# Covering a Strand and a Helix: Notes on a Minibinder for an SDR Oxidoreductase

The surface in question has three parts: a strand whose backbone can pair with a partner, a neighboring helix with both greasy and charged side chains, and a loop that closes one end. It belongs to an SDR family NAD(P)-dependent oxidoreductase from a sordariomycete fungus. The binder is a small protein of 84 residues. Both the structures and the binding outcomes here come from computation; nothing was measured.

Target sequence: MNSKTTNGFALITGAASGIGKNATLSIAESGAAGILFADINEKGAEESAIESKKYASNPAYRAIFTRVDITENSVQATAIQEFGRIDYNVNSAGVRISNPENR

Starting binder sequence: GEEPILVLSPSDGNGGINLSFEFEENDDDDDDVELLVYVTPPSDKPEQIVARVPVPRKEAEEKPELLARKWTKIVLKEIEKQKQ

This is the structural model for those sequences.
Amino acid sequence: MNSKTTNGFALITGAASGIGKNATLSIAESGAAGILFADINEKGAEESAIESKKYASNPAYRAIFTRVDITENSVQATAIQEFGRIDYNVNSAGVRISNPENR
Amino acid sequence: GEEPILVLSPSDGNGGINLSFEFEENDDDDDDVELLVYVTPPSDKPEQIVARVPVPRKEAEEKPELLARKWTKIVLKEIEKQKQ
Repeated sequence: MNSKTTNGFALITGAASGIGKNATLSIAESGAAGILFADINEKGAEESAIESKKYASNPAYRAIFTRVDITENSVQATAIQEFGRIDYNVNSAGVRISNPENR
Repeated sequence: GEEPILVLSPSDGNGGINLSFEFEENDDDDDDVELLVYVTPPSDKPEQIVARVPVPRKEAEEKPELLARKWTKIVLKEIEKQKQ
């Protein structure tokens, strides 16, 4: 039986937001081996990382977190250093409903 | 449109896939909005919409995190299926 979903590694920016956190919970539930939670709000990123462990389906799952400054790109380097690869990048921002210009 | 979502791509990974969410008005139905789920390769290739689905406006406005949770799982499964 082949039930593979994912065992890859994800990087999330905006990880303290409800949208970013919830997207990564789904990635953790799907079998991800690791997620780096990044946000300018480091405490929020840490809280999201801790919560994700409750949903992770991979017994080897690792949740790590870091603070991201708008001018710093060390988050990508941290993920590569800790995981060796990044398979998914998840970005979340505040949600606004926009008008399509073309119908 | 919405401001671009910050995307961080690996410099030497296996071609990490960027996943982004956006909502658009649905002129045909005031009770729904369109949820757009984007996938972008790490190169300079254009992003692709992999899901465009009507969702209740109230849910998009009040509980967008639940939509993100649902659709991330669906899209991730589809992405992994295409890798096989």

The binder's first strand runs beside the target's Tyr88 to Asn91 and on toward the loop around Ile97 and Ser98. Its third helix lies against the target helix that holds Asn22, Ser26 and Glu29. Each variant below is compared with the baseline, the best design so far, which at first is the starting design.

## Val7 to Tyr and Arg69 to His

With Val7 to Tyr and Arg69 to His, predicted affinity falls sharply. Val7 is a loop residue with no steady target contact. Arg69, on helix 3, lies against the target's Asn22, Leu25 and Tyr55 and forms a salt bridge with its Glu29. The variant's model never settles on one placement, so its new contacts cannot be read. Histidine is shorter and carries less positive charge, which probably suits Glu29 less well, though the two edits are not separated. The baseline stays.

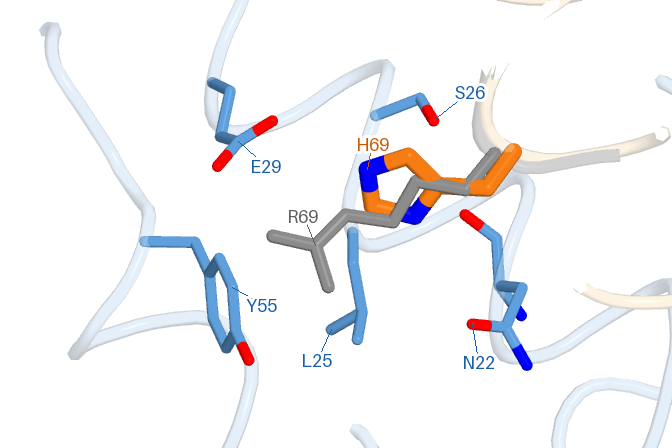
Close-up of the binder's Arg69 to His, with the target's Asn22, Leu25, Ser26, Glu29 and Tyr55; the old side chain is gray, the new one orange and the target blue. Each close-up shows one of several predicted models, with close polar atoms joined by dashes; the text follows the consensus of the predictions, so the two can differ.

## Ile5 to Val and Leu8 to Phe

Ile5 to Val and Leu8 to Phe together leave predicted affinity about where it was. Ile5 has no steady contact before or after. Leu8, in the same loop, rests on the target's Leu11, Thr13 and Val75, and Phe8 loses that contact. Elsewhere, the binder's Glu24 gains a salt bridge with the target's Arg103, which may offset the loss. The baseline is unchanged.

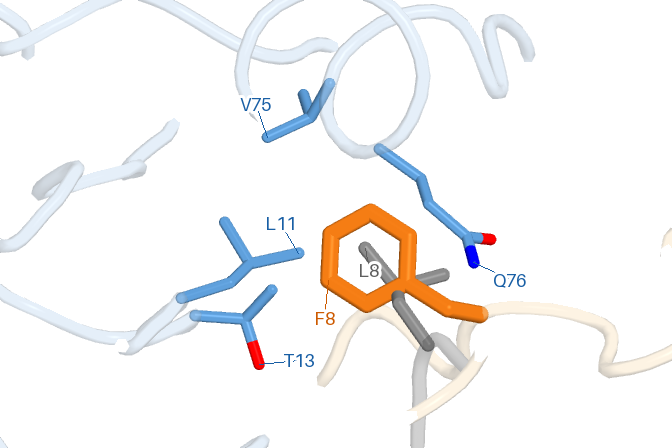
Close-up of the binder's Leu8 to Phe, with the target's Leu11, Thr13, Val75 and Gln76.

## Pro10 to Lys and Glu65 to Gly

Combining Pro10 to Lys with Glu65 to Gly is computed to be neither favorable nor unfavorable. Pro10 only grazes the target's Gln76, and Lys10 has no steady contact. Glu65, on helix 3, sits against the target's Gly18 and Asn22; Gly65, lacking a side chain, keeps only a light touch there and on Ile19. Glu65's contact is apparently worth little in the model. Neither edit is carried forward.

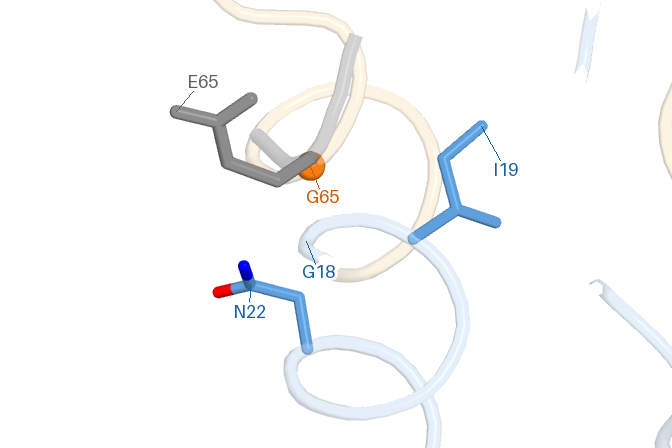
Close-up of the binder's Glu65 to Gly, with the target's Gly18, Ile19 and Asn22.

## Leu19 to Met and Glu24 to Tyr

For Leu19 to Met plus Glu24 to Tyr, the modelled interface neither improves nor deteriorates noticeably. Leu19, on strand 1, pairs backbone to backbone with the target's Asn89 and Asn91 and covers Val90. Met19 still covers Val90, but the pairing is no longer seen. Tyr24 reaches the target's Ser98 as well as Pro100, which Glu24 already touched. The broader aromatic contact may compensate, but the pair cannot be untangled. The baseline stands.

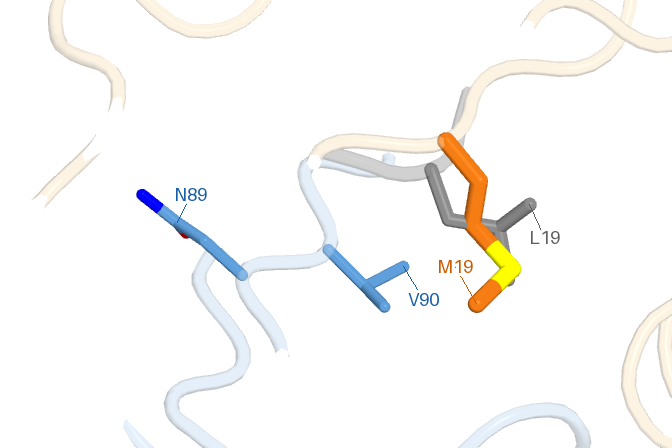
Close-up of the binder's Leu19 to Met, with the target's Asn89 and Val90.

## Leu76 to Asp and Ile79 to Val

Leu76 to Asp with Ile79 to Val is predicted to weaken binding greatly. On helix 3, Leu76 nestles against the target's Ile27 and Tyr88, while Ile79 just brushes Tyr88. The variant's model finds no dependable placement. A likely reason is that Asp76 puts a negative charge where the surroundings are greasy, although Ile79 to Val was not tested apart from it. The baseline is kept.

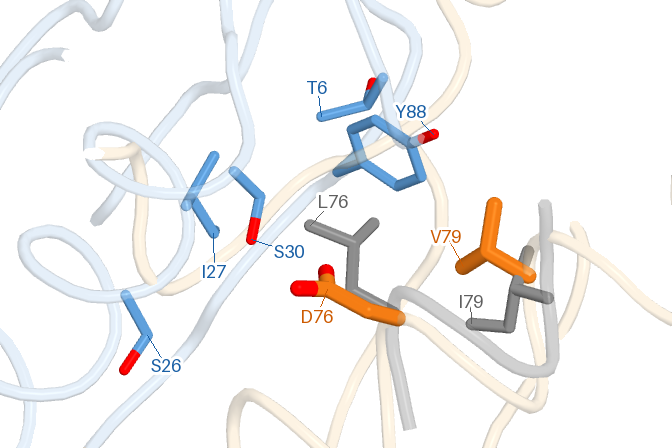
Close-up of the binder's Leu76 to Asp and Ile79 to Val, laid onto the earlier design's pose, with the target's Thr6, Ser26, Ile27, Ser30 and Tyr88.

## Gly16 to Glu

On its own, Gly16 to Glu is computed to be unfavorable. Gly16 is in the loop leading into strand 1 and lightly meets the target's Ile86, Asp87 and Asn89. Glu16 touches the same residues and Gln76, all weakly, while the binder shifts in its modelled position. These contacts do not explain the drop. Gly16 remains in the baseline.

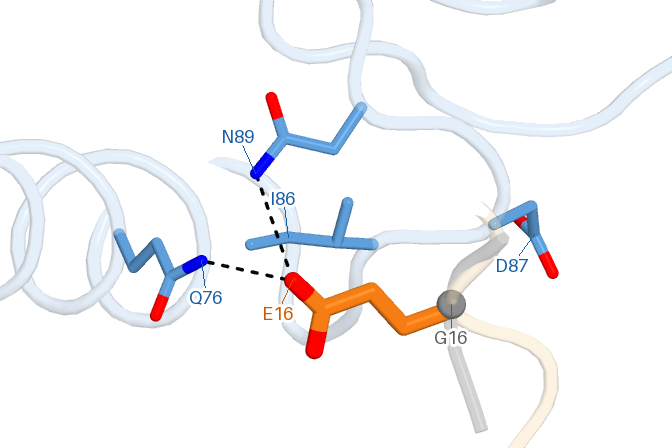
Close-up of the binder's Gly16 to Glu, with the target's Gln76, Ile86, Asp87 and Asn89.

## Asn18 to Ser and Glu65 to Leu

When Asn18 to Ser is joined by Glu65 to Leu, predicted affinity drops steeply. Asn18, on strand 1, hydrogen-bonds to the target's Asn89 and lies against it; Glu65 sits by Gly18 and Asn22. No trustworthy placement emerges for the variant. Serine is shorter and may not reach Asn89 as well, but Leu65 could also be responsible. Both edits are dropped.

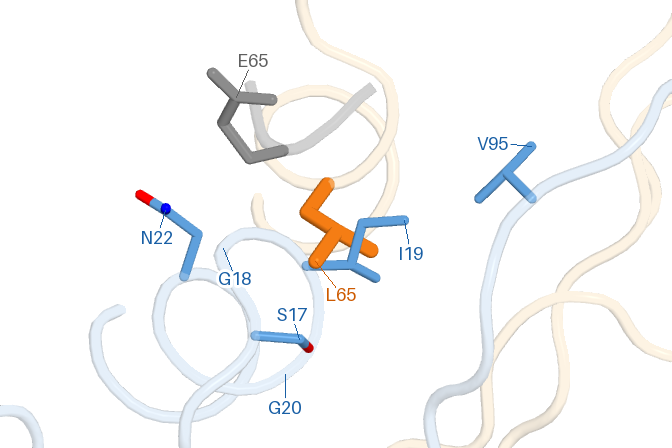
Close-up of the binder's Glu65 to Leu, laid onto the earlier design's pose, with the target's Ser17, Gly18, Ile19, Gly20, Asn22 and Val95.

## Ser9 to Ala and Asp27 to Glu

Ser9 to Ala and Asp27 to Glu make almost no difference to predicted affinity. Ser9's backbone hydrogen-bonds to the target's Gln76, a contact absent with Ala9. Asp27 has no steady partner, and the longer Glu27 only skims Pro100. The lost bond seems to count for little in this model. The baseline does not move.

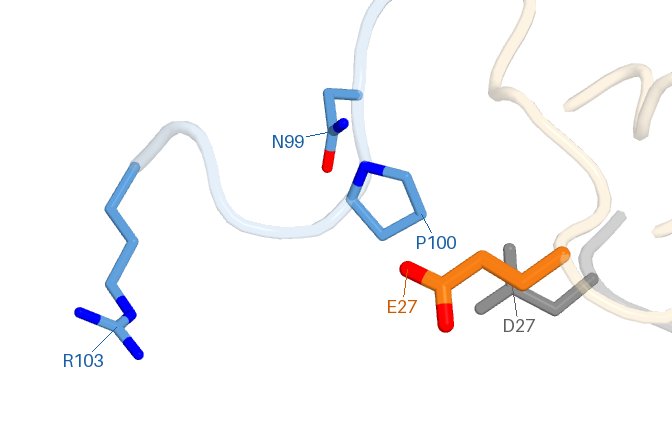
Close-up of the binder's Asp27 to Glu, with the target's Asn99, Pro100 and Arg103.

## Leu19 to Ile and Glu65 to Gly

The pair Leu19 to Ile and Glu65 to Gly is predicted to strengthen binding. Ile19 keeps its backbone pairing with the target's Asn89, but the pairing with Asn91 and the cover over Val90 are no longer seen. Gly65 again makes only light contact. The contacts therefore do not account for the gain. One inference is that isoleucine, branched close to the backbone, suits a strand; still, neither edit was tested alone. Both join the baseline.

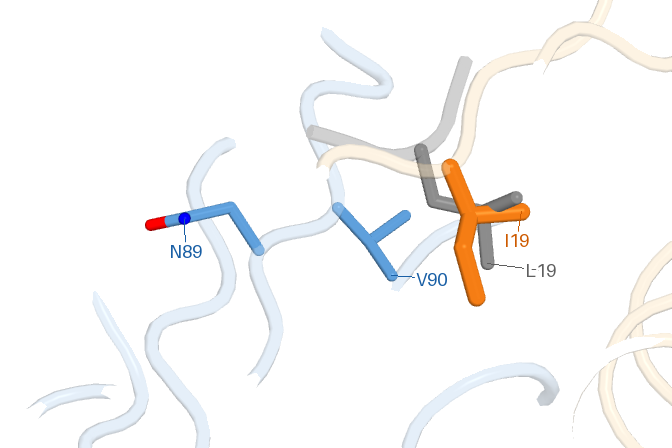
Close-up of the binder's Leu19 to Ile, with the target's Asn89 and Val90.

## Ser11 to Pro and Arg69 to Phe

Through Ser11 to Pro and Arg69 to Phe, the modelled interface deteriorates. Ser11's side chain hydrogen-bonds to the target's Asp87 and to the backbone of Ile86; Pro11 has no steady contact. Phe69 still lies along the target helix and touches Tyr55, but the salt bridge with Glu29 is gone. Both edits remove polar or charged partners, which probably hurts, though their shares are unknown. The baseline holds.

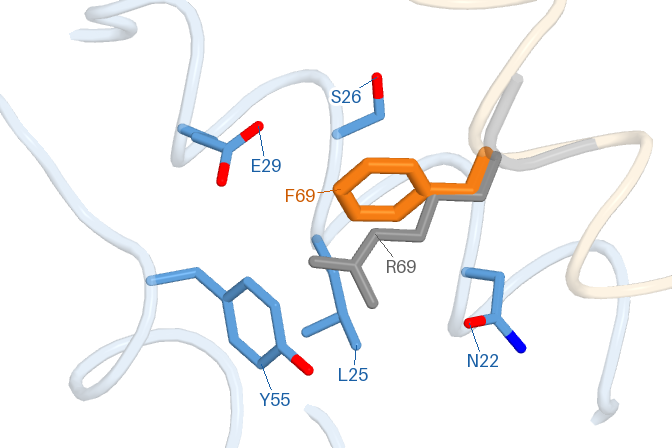
Close-up of the binder's Arg69 to Phe, with the target's Asn22, Leu25, Ser26, Glu29 and Tyr55.

## Gly16 to Glu and Ser20 to Asp

With Gly16 to Glu and Ser20 to Asp together, predicted affinity rises by a large margin. Glu16 now hydrogen-bonds to the target's Gln76 and Asn89 and rests on Ile86. On strand 1, Ser20 merely grazed Asn91, whereas Asp20 hydrogen-bonds to it. The binder's Asn18 and Lys83 also gain hydrogen bonds, to Asn89 and Tyr88, and Ile19 covers Val90. Polar side chains plausibly suit these asparagines. Glu16 alone did poorly in the starting design, so its effect appears to depend on its setting. Both edits are carried forward.

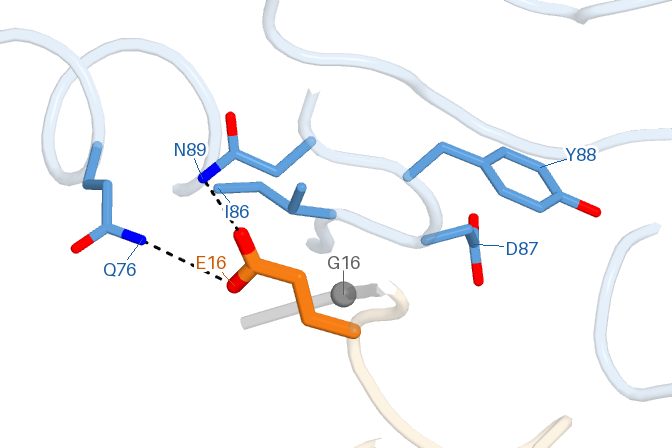
Close-up of the binder's Gly16 to Glu, with the target's Gln76, Ile86, Asp87, Tyr88 and Asn89.

## Ile17 to Val and Leu76 to Ile

Ile17 to Val alongside Leu76 to Ile is predicted to weaken binding. Position 17, on strand 1, keeps its backbone pairing with the target's Asp87 and Asn89, and position 76 still touches Ile27 and Tyr88. Lys83 loses its hydrogen bond to Tyr88, while Glu80 gains contact with Thr6. The direct contacts hardly explain the result; subtle differences in side-chain shape may matter. The baseline stays put.

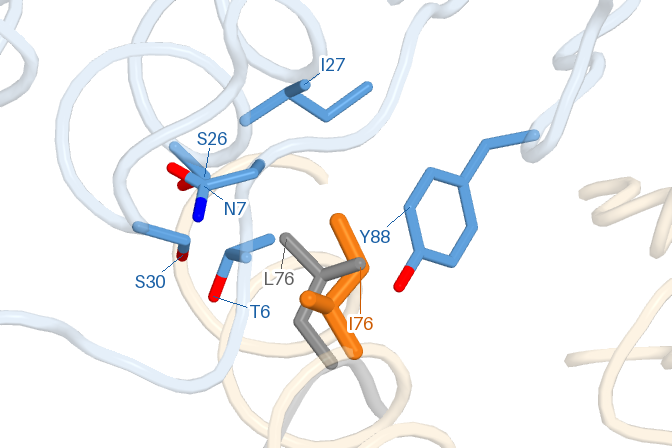
Close-up of the binder's Leu76 to Ile, with the target's Thr6, Asn7, Ser26, Ile27, Ser30 and Tyr88.

## Arg69 to His and Leu76 to Phe

Arg69 to His combined with Leu76 to Phe is computed to be strongly unfavorable. His69 keeps contact with the target's Asn22 and Ser26 but loses Leu25, Tyr55 and the salt bridge with Glu29. Phe76 touches Ile27 and Tyr88 as before and adds Thr6. The extra aromatic contact evidently does not rescue the variant, and the lost charge pair is a plausible part of the cause. Neither edit is kept.

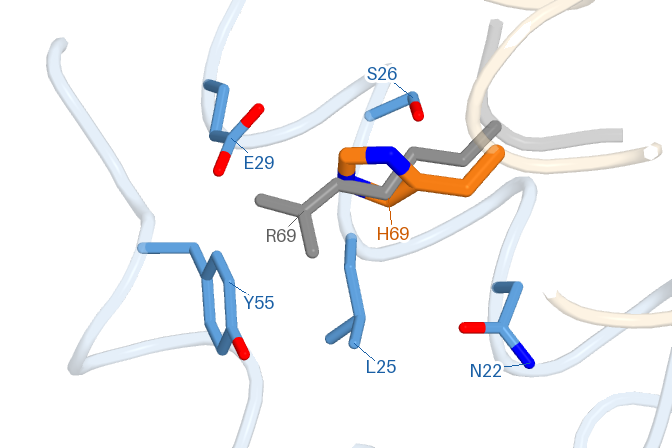
Close-up of the binder's Arg69 to His, with the target's Asn22, Leu25, Ser26, Glu29 and Tyr55.

## Leu76 to Ile

Leu76 to Ile alone brings a large fall in predicted affinity. Ile76 still meets the target's Ile27 and Tyr88, yet other contacts disappear: the backbone pairing of Ile19 with Asn91, and the hydrogen bonds of Asp20 to Asn91 and Lys83 to Tyr88. Leucine and isoleucine are equally greasy, so the difference in shape is the likelier cause. Leu76 stays in the baseline.

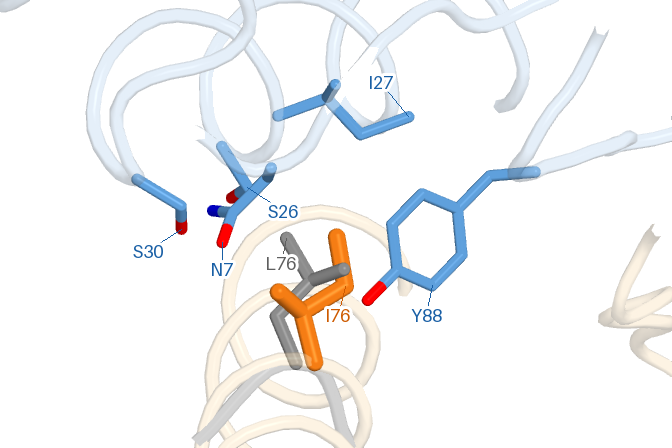
Close-up of the binder's Leu76 to Ile, with the target's Asn7, Ser26, Ile27, Ser30 and Tyr88.

## Ile17 to Val and Val39 to Ala

Given Ile17 to Val and Val39 to Ala, the modelled interface worsens. Val17 preserves the backbone pairing with the target's Asp87 and Asn89. Val39, on strand 2, has no steady target contact, and neither does Ala39. Glu80 gains Thr5 and Thr6, while Lys83 loses its bond to Tyr88. Both new side chains are smaller, which may loosen the fit, but the contacts do not settle the matter. The baseline is retained.

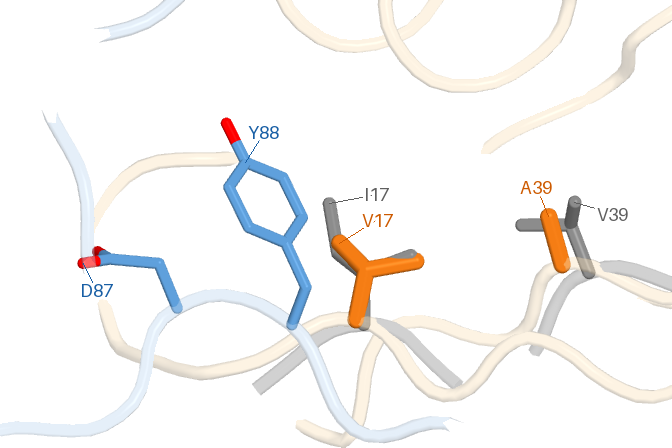
Close-up of the binder's Ile17 to Val and Val39 to Ala, with the target's Asp87 and Tyr88.

## Glu16 to Ile

Glu16 to Ile, a single edit, is predicted to strengthen binding. Ile16 rests on the target's Ile86 but gives up the hydrogen bonds to Gln76 and Asn89. Ile19's pairing with Asn91 and Lys83's bond to Tyr88 also vanish, while Glu80 gains Thr6. A greasy side chain against Ile86 may be worth more here than those polar contacts. Ile16 enters the baseline.

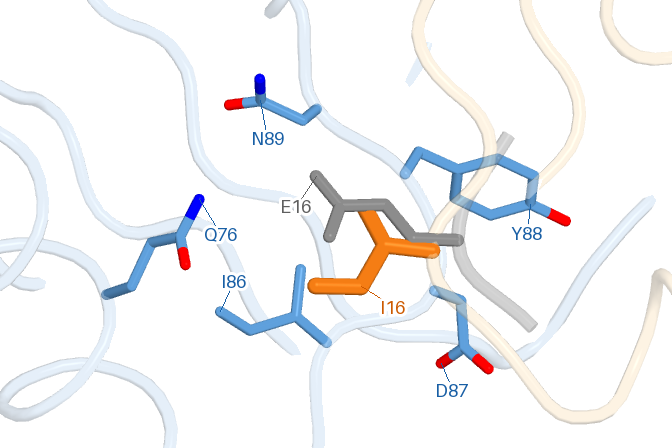
Close-up of the binder's Glu16 to Ile, with the target's Gln76, Ile86, Asp87, Tyr88 and Asn89.

## Ile17 to Val

By itself, Ile17 to Val sends predicted affinity down steeply. The backbone pairing with the target's Asp87 and Asn89 survives, and Val17 even gains contact with Tyr88. The contacts thus offer no explanation; valine's smaller size, which fills less space, is a possible one. Ile17 remains.

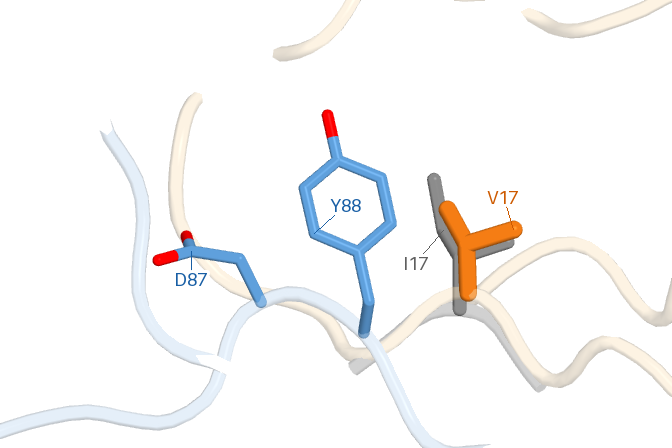
Close-up of the binder's Ile17 to Val, with the target's Asp87 and Tyr88.

## Ile17 to Val and Ile49 to Pro

Ile17 to Val paired with Ile49 to Pro is again predicted to weaken binding severely. Val17 shows the same contacts as when tested alone. Ile49, on strand 3, never touches the target steadily, and nor does Pro49. Since Ile17 to Val is already very unfavorable alone, this variant says little about position 49, although proline generally fits poorly within a strand. The baseline stays as it was.

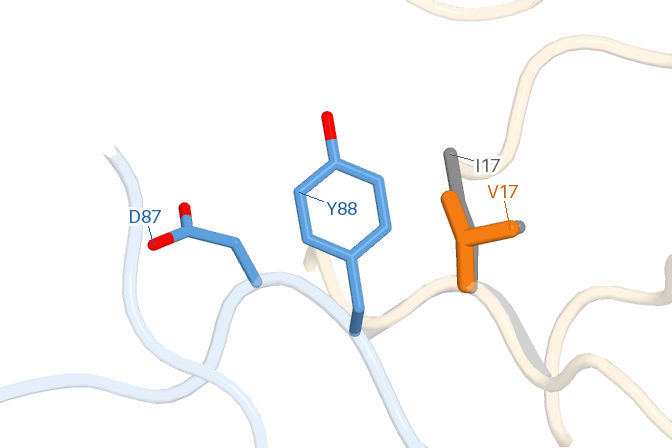
Close-up of the binder's Ile17 to Val, with the target's Asp87 and Tyr88.

## The best design

The best design is the baseline reached with Glu16 to Ile. Relative to the start it carries Gly16 to Ile, Leu19 to Ile, Ser20 to Asp and Glu65 to Gly, and its predicted affinity is far higher.

Final binder sequence: GEEPILVLSPSDGNGIINIDFEFEENDDDDDDVELLVYVTPPSDKPEQIVARVPVPRKEAEEKPGLLARKWTKIVLKEIEKQKQ

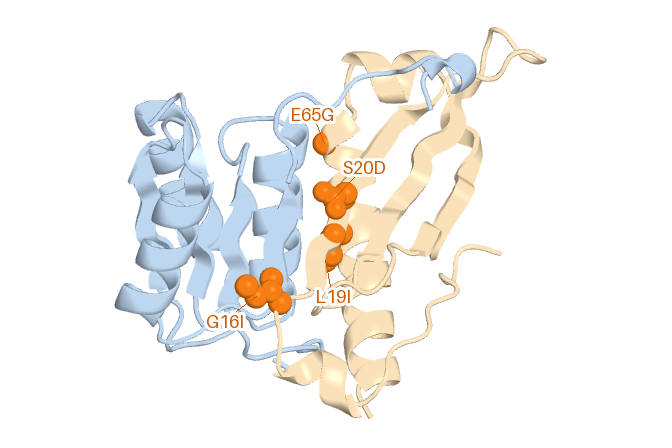
The whole final complex, with the target in pale blue, the binder in pale orange and the side chains that differ from the start as orange spheres.

## What this target wants from a binder

The predictions favor a binder strand that pairs with the target's Asp87 and Asn89 and continues to Ser98. Along it, position 17 calls for isoleucine: valine does badly alone and in every combination tried. Position 16 favors a greasy side chain over Ile86, with isoleucine ahead of glutamate in the one direct comparison. Isoleucine at 19 and aspartate at 20 belong to successful pairs, so their individual worth is unproven, and Asp20's bond to Asn91 is not among the final model's contacts. Asparagine at 18 matches the target's Asn89, though its replacement was tested only alongside another edit.

On helix 3, position 76 wants leucine against Ile27 and Tyr88. Isoleucine there is unfavorable even alone, and the variants with aspartate or phenylalanine also fail, each with a second edit present. Position 69 favors a long, positively charged arginine that can reach Glu29; histidine and phenylalanine appear only in weakened variants, again never alone. Position 65 tolerates glycine, while leucine appears only in a failed pair.

What to avoid, then, is charge in the greasy pocket around Ile27 and Tyr88, loss of the positive partner for Glu29, and the assumption that a conservative swap is safe. Ile17 to Val and Leu76 to Ile keep their direct contacts, yet both are predicted to be costly.